The target was the small ribosomal subunit protein bS6 from Chloroflexota, possibly a single domain of it: MKQYELVIVISPEVDQENSDKIINNLSTLVNSNEGTIEDWDRWGMRKLAYPINKFREGNYASSLINIDPAKVTTIEGNIRSNEDILRHLLTTKD

The starting binder was a nanobody, numbered here sequentially along its chain: DVQLVESGGGLVQPGGSLRLSCAASESVFRGKAMAWYRQGPGEQRELVAVISVFGVTDYADSVKGRFTISRDNAKNMVYLLMSNLRPEDTAVYYCNRPNYTPWGQGTQVTVSS

Structure prediction before any mutation:
């Protein structure tokens, strides 16, 4: 088991209900792979006035995950298959 | 019992630099993203920069390339290094975590010639 921080950016076109579904599905996926995931920390940056550079639009959220490193590929594969998740970053603590 | 204390503000000339500091209680800081916000005269508070627990950062477009957010997890401190300051950066600056209701007093930054 190793601790990771997962940061995701959810498309600004996704409403709150579907954003919640994305987050809950990720939590379920982590749990299904024998990991634990803490409550999500929603940063709330998606609608602040950041014109022009679309890469800054979206719902930012993060969580701390404890999971077997062997299962990380499965988690990231699921994230990459979801078109509503614009970016993700999975980092480890030092 | 929860506190956020901002400091380091002041009066500077355009093009100058300041380093803001934020002391947060462990209960506010531990395990959470931390952010700097600012509120200019007659304006709503706006997000300036955010930093995750493991150091992932993001910035408002208006400050990108000029401001640097950092954190010291051992000391429960958050910092904002502001460079190449402009008059439009004049505001009261606040630190907080994104979903926390109590705010500190903030620290005034004034950029004028």
């Amino acid at each position: 088991m190793k601790q990771y921080e997962l940061v995701i950016v959810i498309s600004p076109e996704v409403d709150q209900e579907n954003s919640d579904k994305i987050i809950n599905n990720l939590s379920t996926l982590v749990n299904s792979n024998e990991g634990t995931i803490e409550d999500w920390d929603r940063w709330g940056m998606r609608k602040l006035a950041y014109p022009i550079n679309k890469f800054r639009e979206g719902n930012y959220a993060s969580s701390l995950i404890n999971i077997d490193p062997a299962k990380v590929t499965t988690i990231e594969g699921n994230i990459r298959s979801n078109e509503d998740i614009l970016r993700h970053l999975l980092t480890t603590k030092d | 019992d929860v506190q956020l204390v901002e400091s380091g503000g002041g009066l500077v000339q355009p093009g100058g630099s300041l380093r803001l500091s934020c002391a947060a209680s462990e209960s506010v800081f531990r395990g959470k993203a931390m952010a700097w916000y600012r509120q200019g005269p007659g304006e709503q508070r706006e997000l300036v920069a955010v930093i995750s627990v493991f150091g992932v950062t993001d910035y408002a477009d208006s400050v990108k390339g000029r401001f640097t957010i950092s954190r010291d997890n051992a000391k429960n401190m958050v910092y904002l290094l502001m460079s190449n300051l402009r008059p439009e950066d004049t505001a009261v600056y606040y630190c907080n975590r994104p979903n926390y209701t109590p705010w500190g007093q903030g620290t005034q930054v004034t950029v004028s010639s």

Nothing was measured in the laboratory; every structure and every effect on binding was a computational prediction.

The site lay mostly on the target's β-strands. From the nanobody's CDR1, Lys32 and Ala33 met the target's Asp41. In CDR2, Ser52 and the backbones of Val53 and Phe54 hydrogen-bonded to the target's Glu5, and Asp58 to its Tyr60. The target's Trp43 lay among the binder's Ala33, Val50, Ser52 and, from CDR3, Pro98. Each mutant was built on the best design so far, which we will call the reference.

## Mutant 1: position 54

Grafting Phe54→Asp onto the starting nanobody was predicted to loosen its grip severely. The phenyl ring had rested against the target's Tyr4, Glu5, Leu64, Thr91, Thr92 and Lys93, and without it no reliable complex emerged. Aspartate probably covered too little of that surface, while bringing a negative charge close to Glu5.

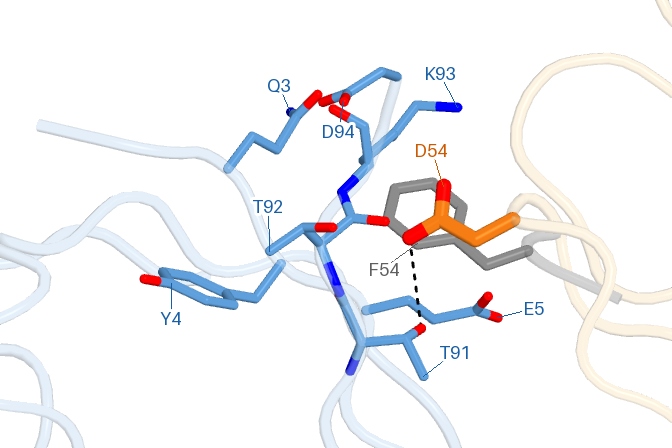
The binder's Phe54→Asp near the target's Tyr4, Glu5, Thr91 and Lys93, with the old side chain gray, the new one orange and target residues blue. Each close-up shows one of several predicted models, with close polar atoms joined by dashes; some don't hold up in repeat predictions, and the text doesn't count them.

## Mutant 2: positions 52, 54 and 99

On this prediction, Ser52→Phe, Phe54→Ile and Asn99→Val would together make binding weaker. The mutant could not be placed with confidence. It gave up both the broad ring at 54 and the hydroxyl that had bonded to the target's Glu5, whereas Asn99 had lacked a steady partner. Either CDR2 change could have been responsible.

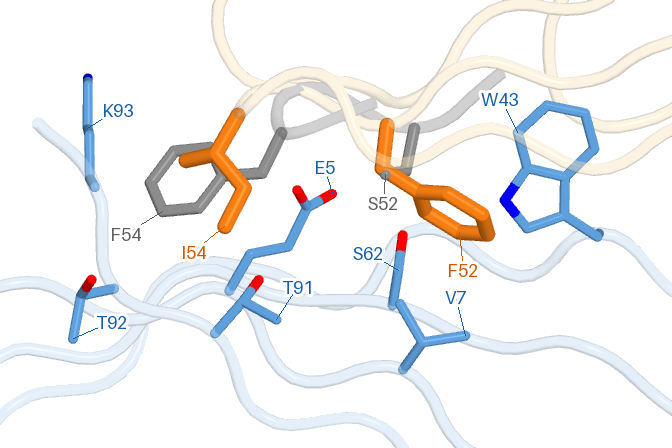
Phe54→Ile and Ser52→Phe beside the target's Glu5, Trp43 and Thr91.

## Mutant 3: position 50

With Val50→Tyr, computed binding came out far weaker than for the reference. Valine had nestled against the target's Trp43 and Met45, while the tyrosine version found no convincing way to dock. A large ring presumably did not fit where a compact side chain had met the tryptophan.

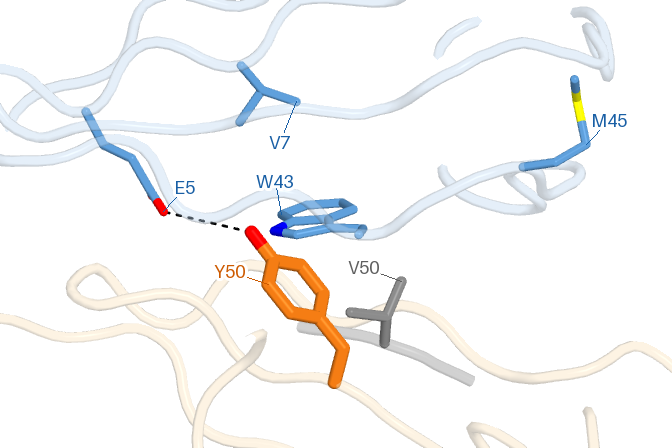
Val50→Tyr next to the target's Trp43 and Met45.

## Mutant 4: positions 50, 98 and 99

Introducing Val50→Thr, Pro98→Ala and Asn99→Arg greatly loosened the predicted grip, leaving no trustworthy binding mode. Val50 and Pro98 had both leaned on the target's Trp43. Making one more polar and the other smaller may have eroded that nonpolar contact, although the arginine could also have contributed.

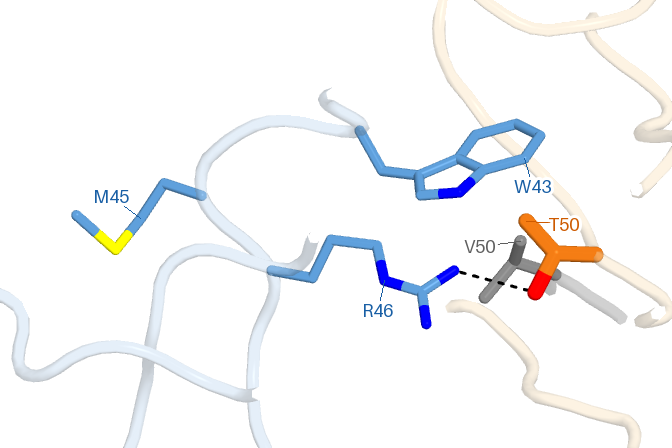
Val50→Thr near the target's Trp43, Met45 and Arg46.

## Mutant 5: position 58

Asp58→Glu, according to the prediction, would make binding stronger. Aspartate had only hydrogen-bonded to the target's Tyr60. Glutamate kept that bond, laid its longer chain against the target's Trp43 and Tyr60, and reached a salt bridge with Arg87. One extra methylene apparently supplied both reach and packing surface. This mutant became the reference.

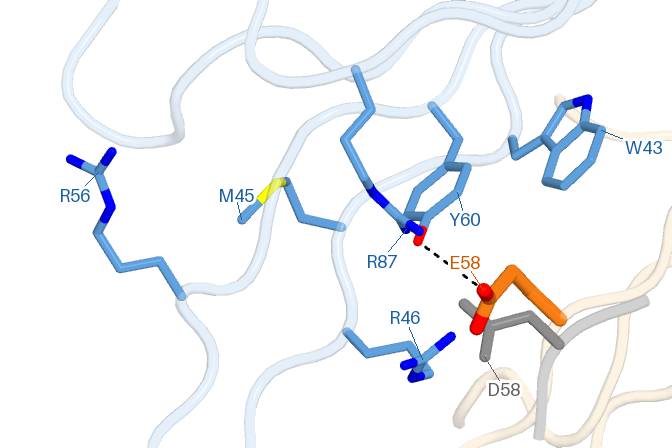
Asp58→Glu among the target's Trp43, Tyr60 and Arg87.

## Mutant 6: positions 53 and 97

With Val53→Ala and Arg97→Ser, modelled binding came out stronger than for the reference. Alanine preserved the backbone hydrogen bond to the target's Glu5, and position 97 had no steady partner before or after. The nanobody settled differently, however, and its Asn99 gained a hydrogen bond to the target's Asp41. The benefit may have come from that repositioning, but neither change could be credited alone. Both were carried forward.

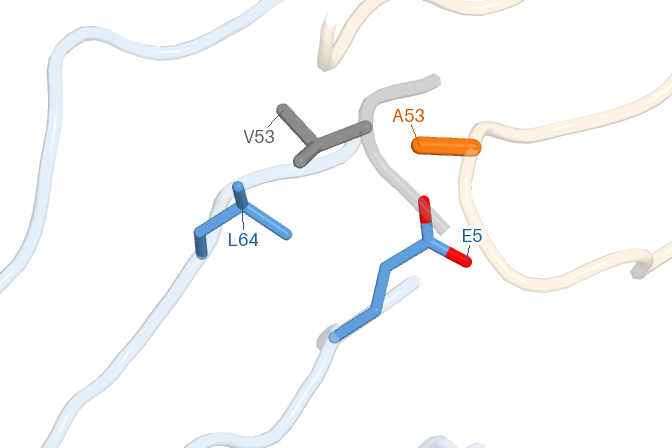
Val53→Ala beside the target's Glu5 and Leu64.

## Mutant 7: positions 32, 97 and 99

Grafting Lys32→Arg, Ser97→Arg and Asn99→Gly onto the reference improved its predicted grip. Lys32 had by then only grazed the target's Asp41, whereas Arg32 lay against it and formed a salt bridge. The restored Arg97 brushed the same aspartate, Gly99 gave up the hydrogen bond to it, and the nanobody moved again. Pairing a guanidinium group with that carboxylate was a plausible source of the gain, though it was not tested separately. This became the new reference.

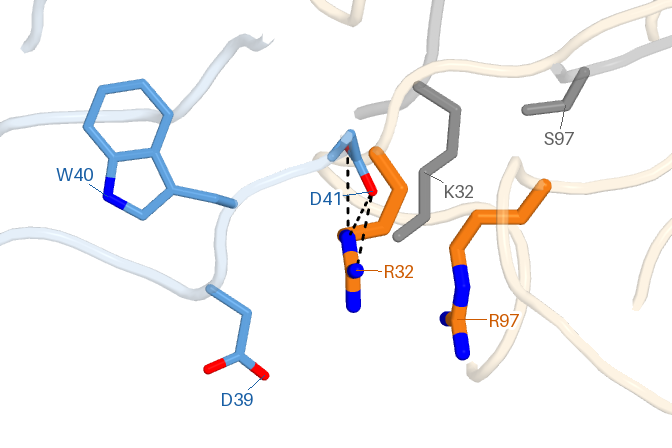
Lys32→Arg and Ser97→Arg near the target's Asp39, Trp40 and Asp41.

## Mutant 8: positions 52, 54 and 56

On this prediction, Ser52→Thr, Phe54→Tyr and Val56→Ala would make binding much weaker. Thr52 still bonded to the target's Glu5, and Tyr54 kept the ring's contacts while hydrogen-bonding to the target's Gln3. But Ala56 no longer reached the target's Leu89. Despite some new packing elsewhere, the binder's Ala33 also left the target's Trp43, and Glu58 lost its bond to Tyr60. These conservative changes seemed to disturb the fit well beyond their own positions.

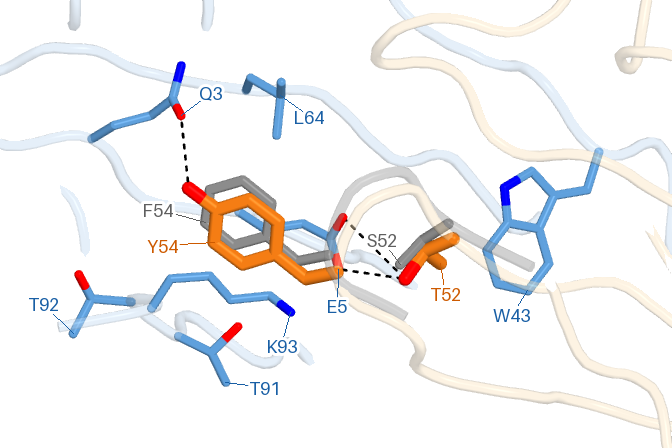
Phe54→Tyr and Ser52→Thr with the target's Gln3, Glu5, Trp43 and Leu64.

## Mutant 9: position 59

With Tyr59→Leu, predicted binding came out about equal to that of the reference. Tyrosine had made only glancing contact with the target's Arg46, and leucine hydrogen-bonded to it through the backbone. That extra bond brought no evident advantage, and the reference stayed.

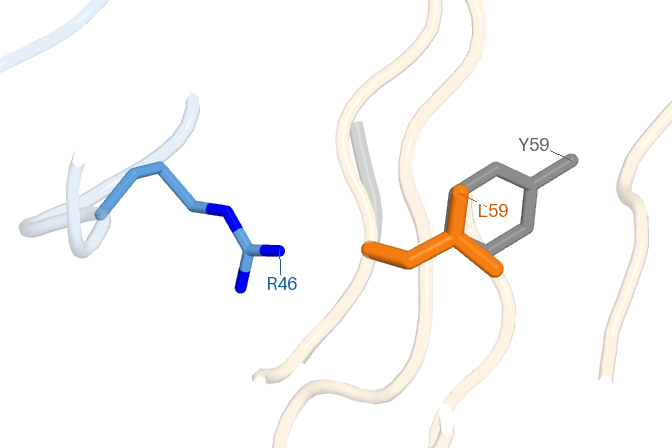
Tyr59→Leu beside the target's Arg46.

## Mutant 10: position 59

Putting Tyr59→Phe into the reference left its computed grip essentially unchanged. The same backbone bond to the target's Arg46 appeared. Since tyrosine, leucine and phenylalanine fared alike, this side chain probably contributed little, and Tyr59 was retained.

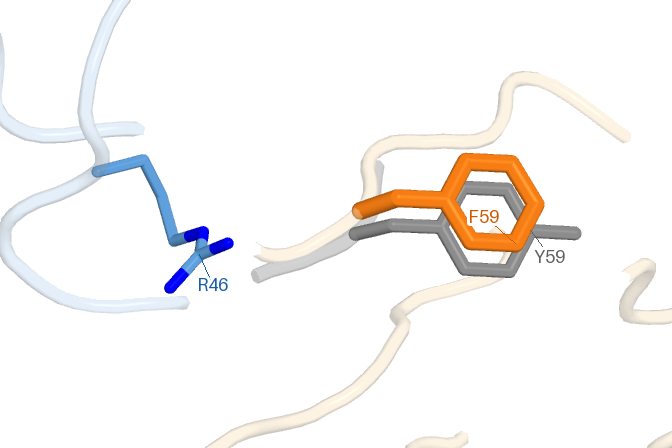
Tyr59→Phe beside the target's Arg46.

## Mutant 11: positions 31, 53 and 54

Gly31→Glu, Ala53→Arg and Phe54→Lys were predicted to make binding much weaker, and no credible complex was found. Gly31 had sat lightly against the target's Asp41 and Leu64, so glutamate there risked repulsion. Positive charges might have seemed suited to the target's Glu5, but they evidently did not rescue a mutant lacking the ring at 54.

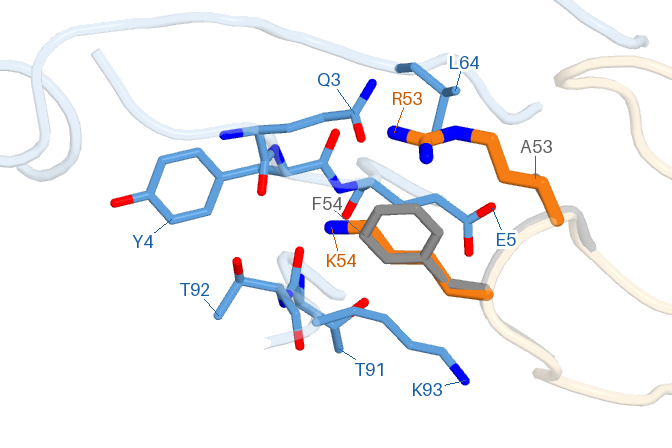
Phe54→Lys and Ala53→Arg, overlaid on the reference's pose, near the target's Glu5, Leu64 and Lys93.

## Mutant 12: positions 58, 98 and 99

With Glu58→Asp, Pro98→Ile and Gly99→Asn, modelled binding came out weaker than for the reference. Asp58 traded its contacts with the target's Trp43 and Tyr60 for a salt bridge to Arg46. Ile98 still touched Trp43 and Asn99 bonded to the backbone of the target's Arg42, but the binder's Val56 lost Leu89. The new polar contacts apparently did not repay what was lost.

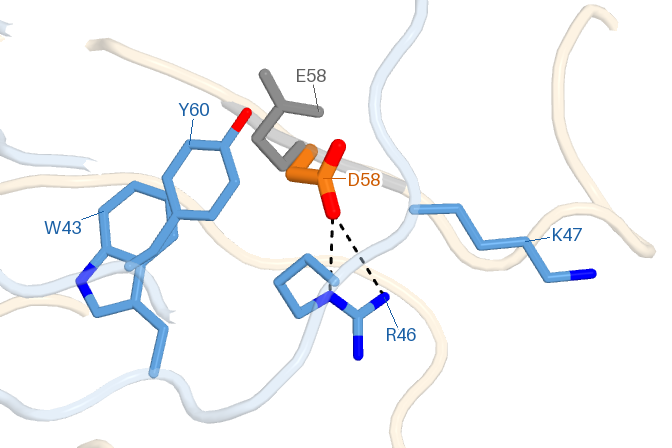
Glu58→Asp among the target's Trp43, Arg46 and Tyr60.

## Mutant 13: positions 31, 53 and 58

Grafting Gly31→Asp, Ala53→Met and Glu58→Leu onto the reference loosened its predicted grip. Asp31 and Met53 both rested on the target's Leu64, but Asp31 also approached its like-charged Glu38. Leu58 lay against the target's Trp43, Arg46 and Tyr60, with no way to hydrogen-bond to the tyrosine. Repulsion, the missing bond or both may have outweighed the added packing.

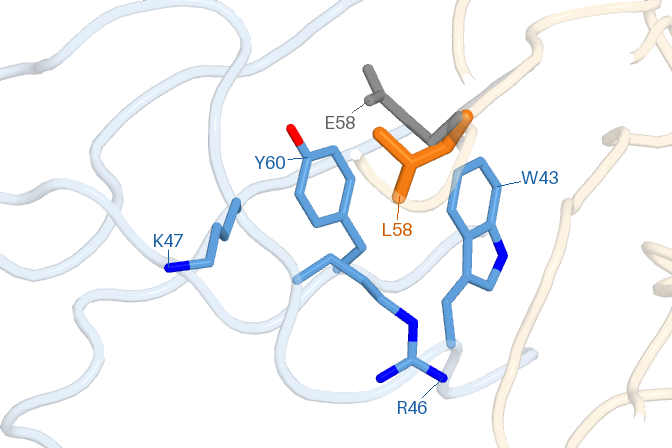
Glu58→Leu against the target's Trp43, Arg46 and Tyr60.

## Mutant 14: positions 33, 50 and 54

On this prediction, Ala33→Glu, Val50→Tyr and Phe54→Thr would make binding far weaker. No dependable docking remained. The tyrosine had already been poorly tolerated alone, threonine removed the ring at 54, and glutamate put bulk and negative charge where alanine had fitted against the target's Asp41 and Trp43. Any of these might have sufficed.

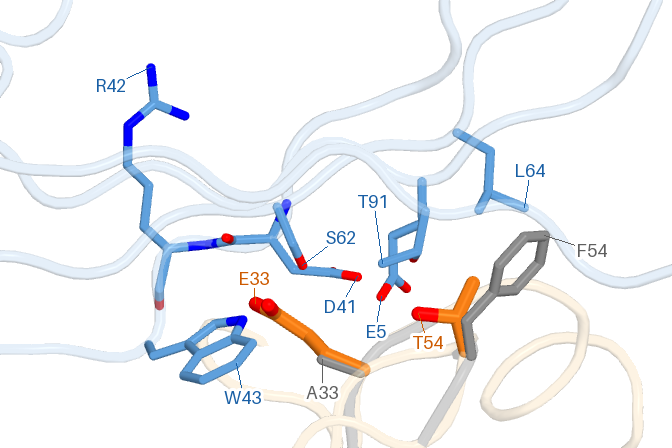
Phe54→Thr and Ala33→Glu, overlaid on the reference's pose, near the target's Glu5, Asp41 and Trp43.

## Mutant 15: positions 54 and 58

With Phe54→Asn and Glu58→Val, computed binding came out much weaker than for the reference. Asn54 stayed on the target's Glu5 and hydrogen-bonded to Thr91 and the Thr92 backbone, but lost the ring's wider coverage. Val58 touched the target's Trp43, Leu48 and Tyr60 without a hydrogen bond. The nanobody shifted, and its Leu47 left the target's Arg46. Again, new hydrogen bonds seemed a poor exchange for an extended contact surface.

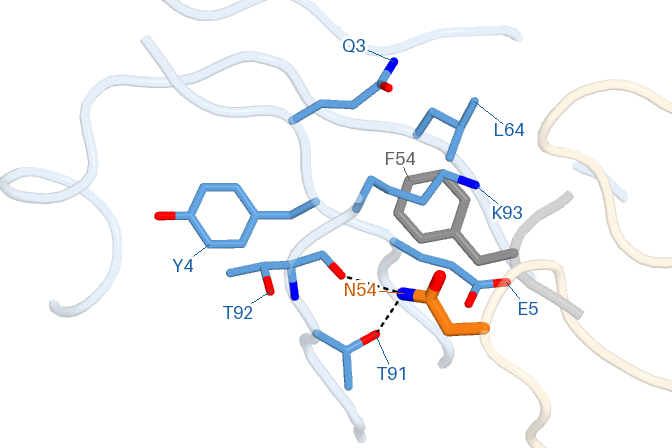
Phe54→Asn near the target's Glu5, Leu64, Thr91 and Thr92.

## Mutant 16: position 58

Introducing Glu58→Asp by itself loosened the predicted grip. As in mutant 12, aspartate formed a salt bridge with the target's Arg46 and abandoned Trp43 and Tyr60. This single change confirmed mutant 5 in reverse: with the charge held constant, the longer chain was preferred, probably because it could pack and hydrogen-bond at once.

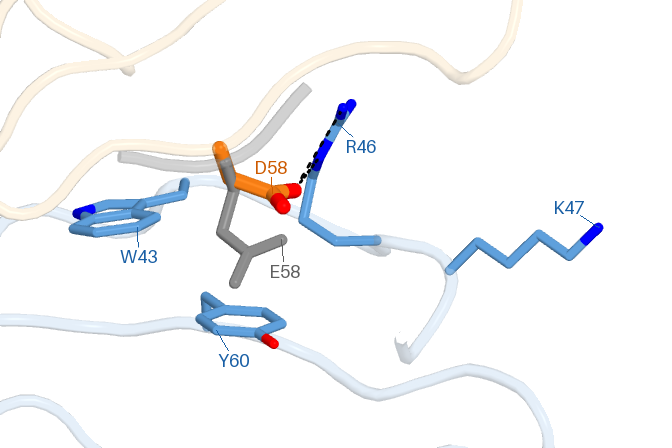
Glu58→Asp with the target's Trp43, Arg46, Lys47 and Tyr60.

## Mutant 17: position 33

Ala33→Ile, by this prediction, would make binding much weaker. Isoleucine kept the backbone bond to the target's Asp41 and still touched Asp41 and Trp43, so the contacts alone did not explain the drop. The nanobody did move, suggesting that the larger side chain pushed it out of its preferred seat.

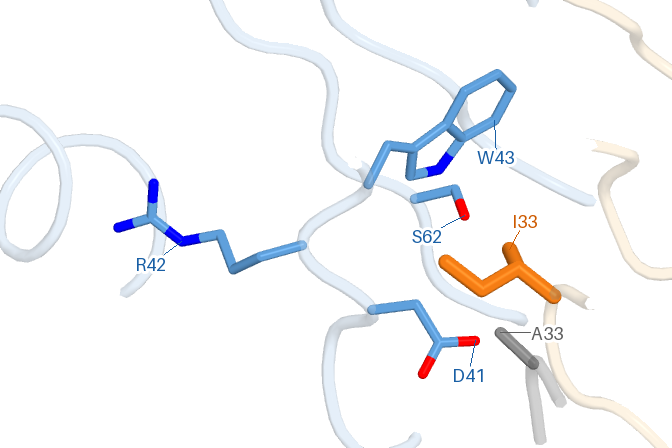
Ala33→Ile against the target's Asp41 and Trp43.

## Mutant 18: positions 31, 53 and 58

With Gly31→Ser, Ala53→Ser and Glu58→Asp, predicted binding came out far weaker than for the reference, and the placement became uncertain. Asp58 alone had cost less, so the serines probably added to the damage. Why was unclear, since Gly31 had hardly touched the target and Ala53 had bonded to its Glu5 only through the backbone.

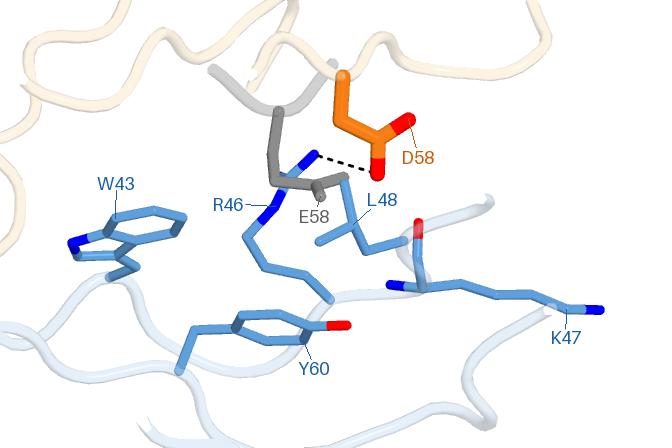
Glu58→Asp near the target's Trp43, Arg46, Leu48 and Tyr60.

## Mutant 19: position 52

Grafting Ser52→Val onto the reference sharply loosened its modelled grip. Valine lay against the target's Glu5 and Trp43 but could not hydrogen-bond to the glutamate. The binder's Ala33 also lost the target's Trp43, Phe54 lost Thr91, and Glu58 lost its bond to Tyr60. The losses at 33 and 58 had also accompanied Thr52, which kept its hydroxyl, so branching here may have mattered as well as polarity.

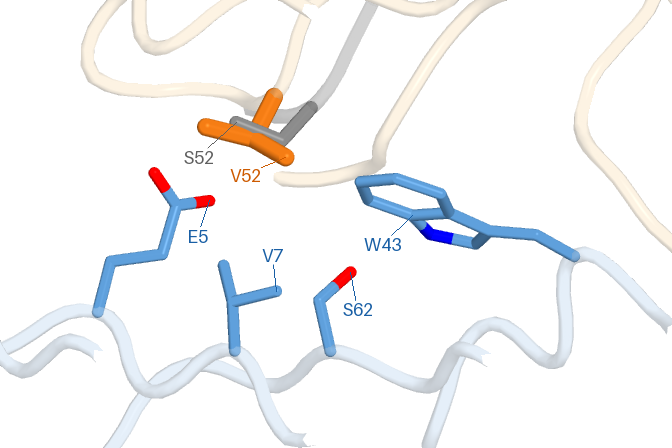
Ser52→Val beside the target's Glu5, Val7 and Trp43.

## What the target asked for

The best design was mutant 7, which differed from the start by Lys32→Arg, Val53→Ala, Asp58→Glu and Asn99→Gly: DVQLVESGGGLVQPGGSLRLSCAASESVFRGRAMAWYRQGPGEQRELVAVISAFGVTEYADSVKGRFTISRDNAKNMVYLLMSNLRPEDTAVYYCNRPGYTPWGQGTQVTVSS

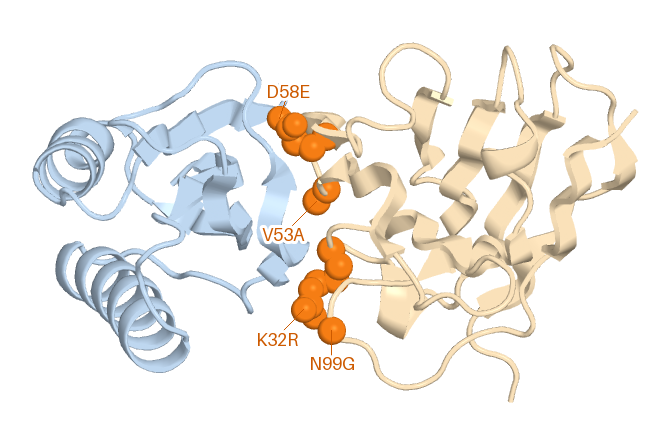
The whole final complex, with the target pale blue, the binder pale orange and the side chains that differ from the start as orange spheres.

Its predicted binding was far stronger than the starting nanobody's, although the interface was modelled with only moderate confidence.

The predictions favored a snug setting for the target's Trp43, built from the binder's small Ala33 and Ser52, compact nonpolar Val50, and Pro98. At 58 they favored glutamate, long enough to lie against Trp43 while bonding to the target's Tyr60. The target's Glu5 was best served by the Ser52 hydroxyl and the backbones of Ala53 and Phe54, with the phenyl ring spread across the neighboring strands and Val56 on the target's Leu89. Arg32 suited the target's Asp41, although it arrived alongside other changes, and position 59 appeared tolerant.

They argued against bulk at 33 or 50, branching at 52, and shortening 58 or removing its carboxylate. Every mutant that replaced Phe54 or Gly31 also fared worse, though only Phe54→Asp was tested alone. Above all, the predictions favored preserving the close fit around the target's Trp43 and Glu5 over trading it for an extra hydrogen bond or salt bridge.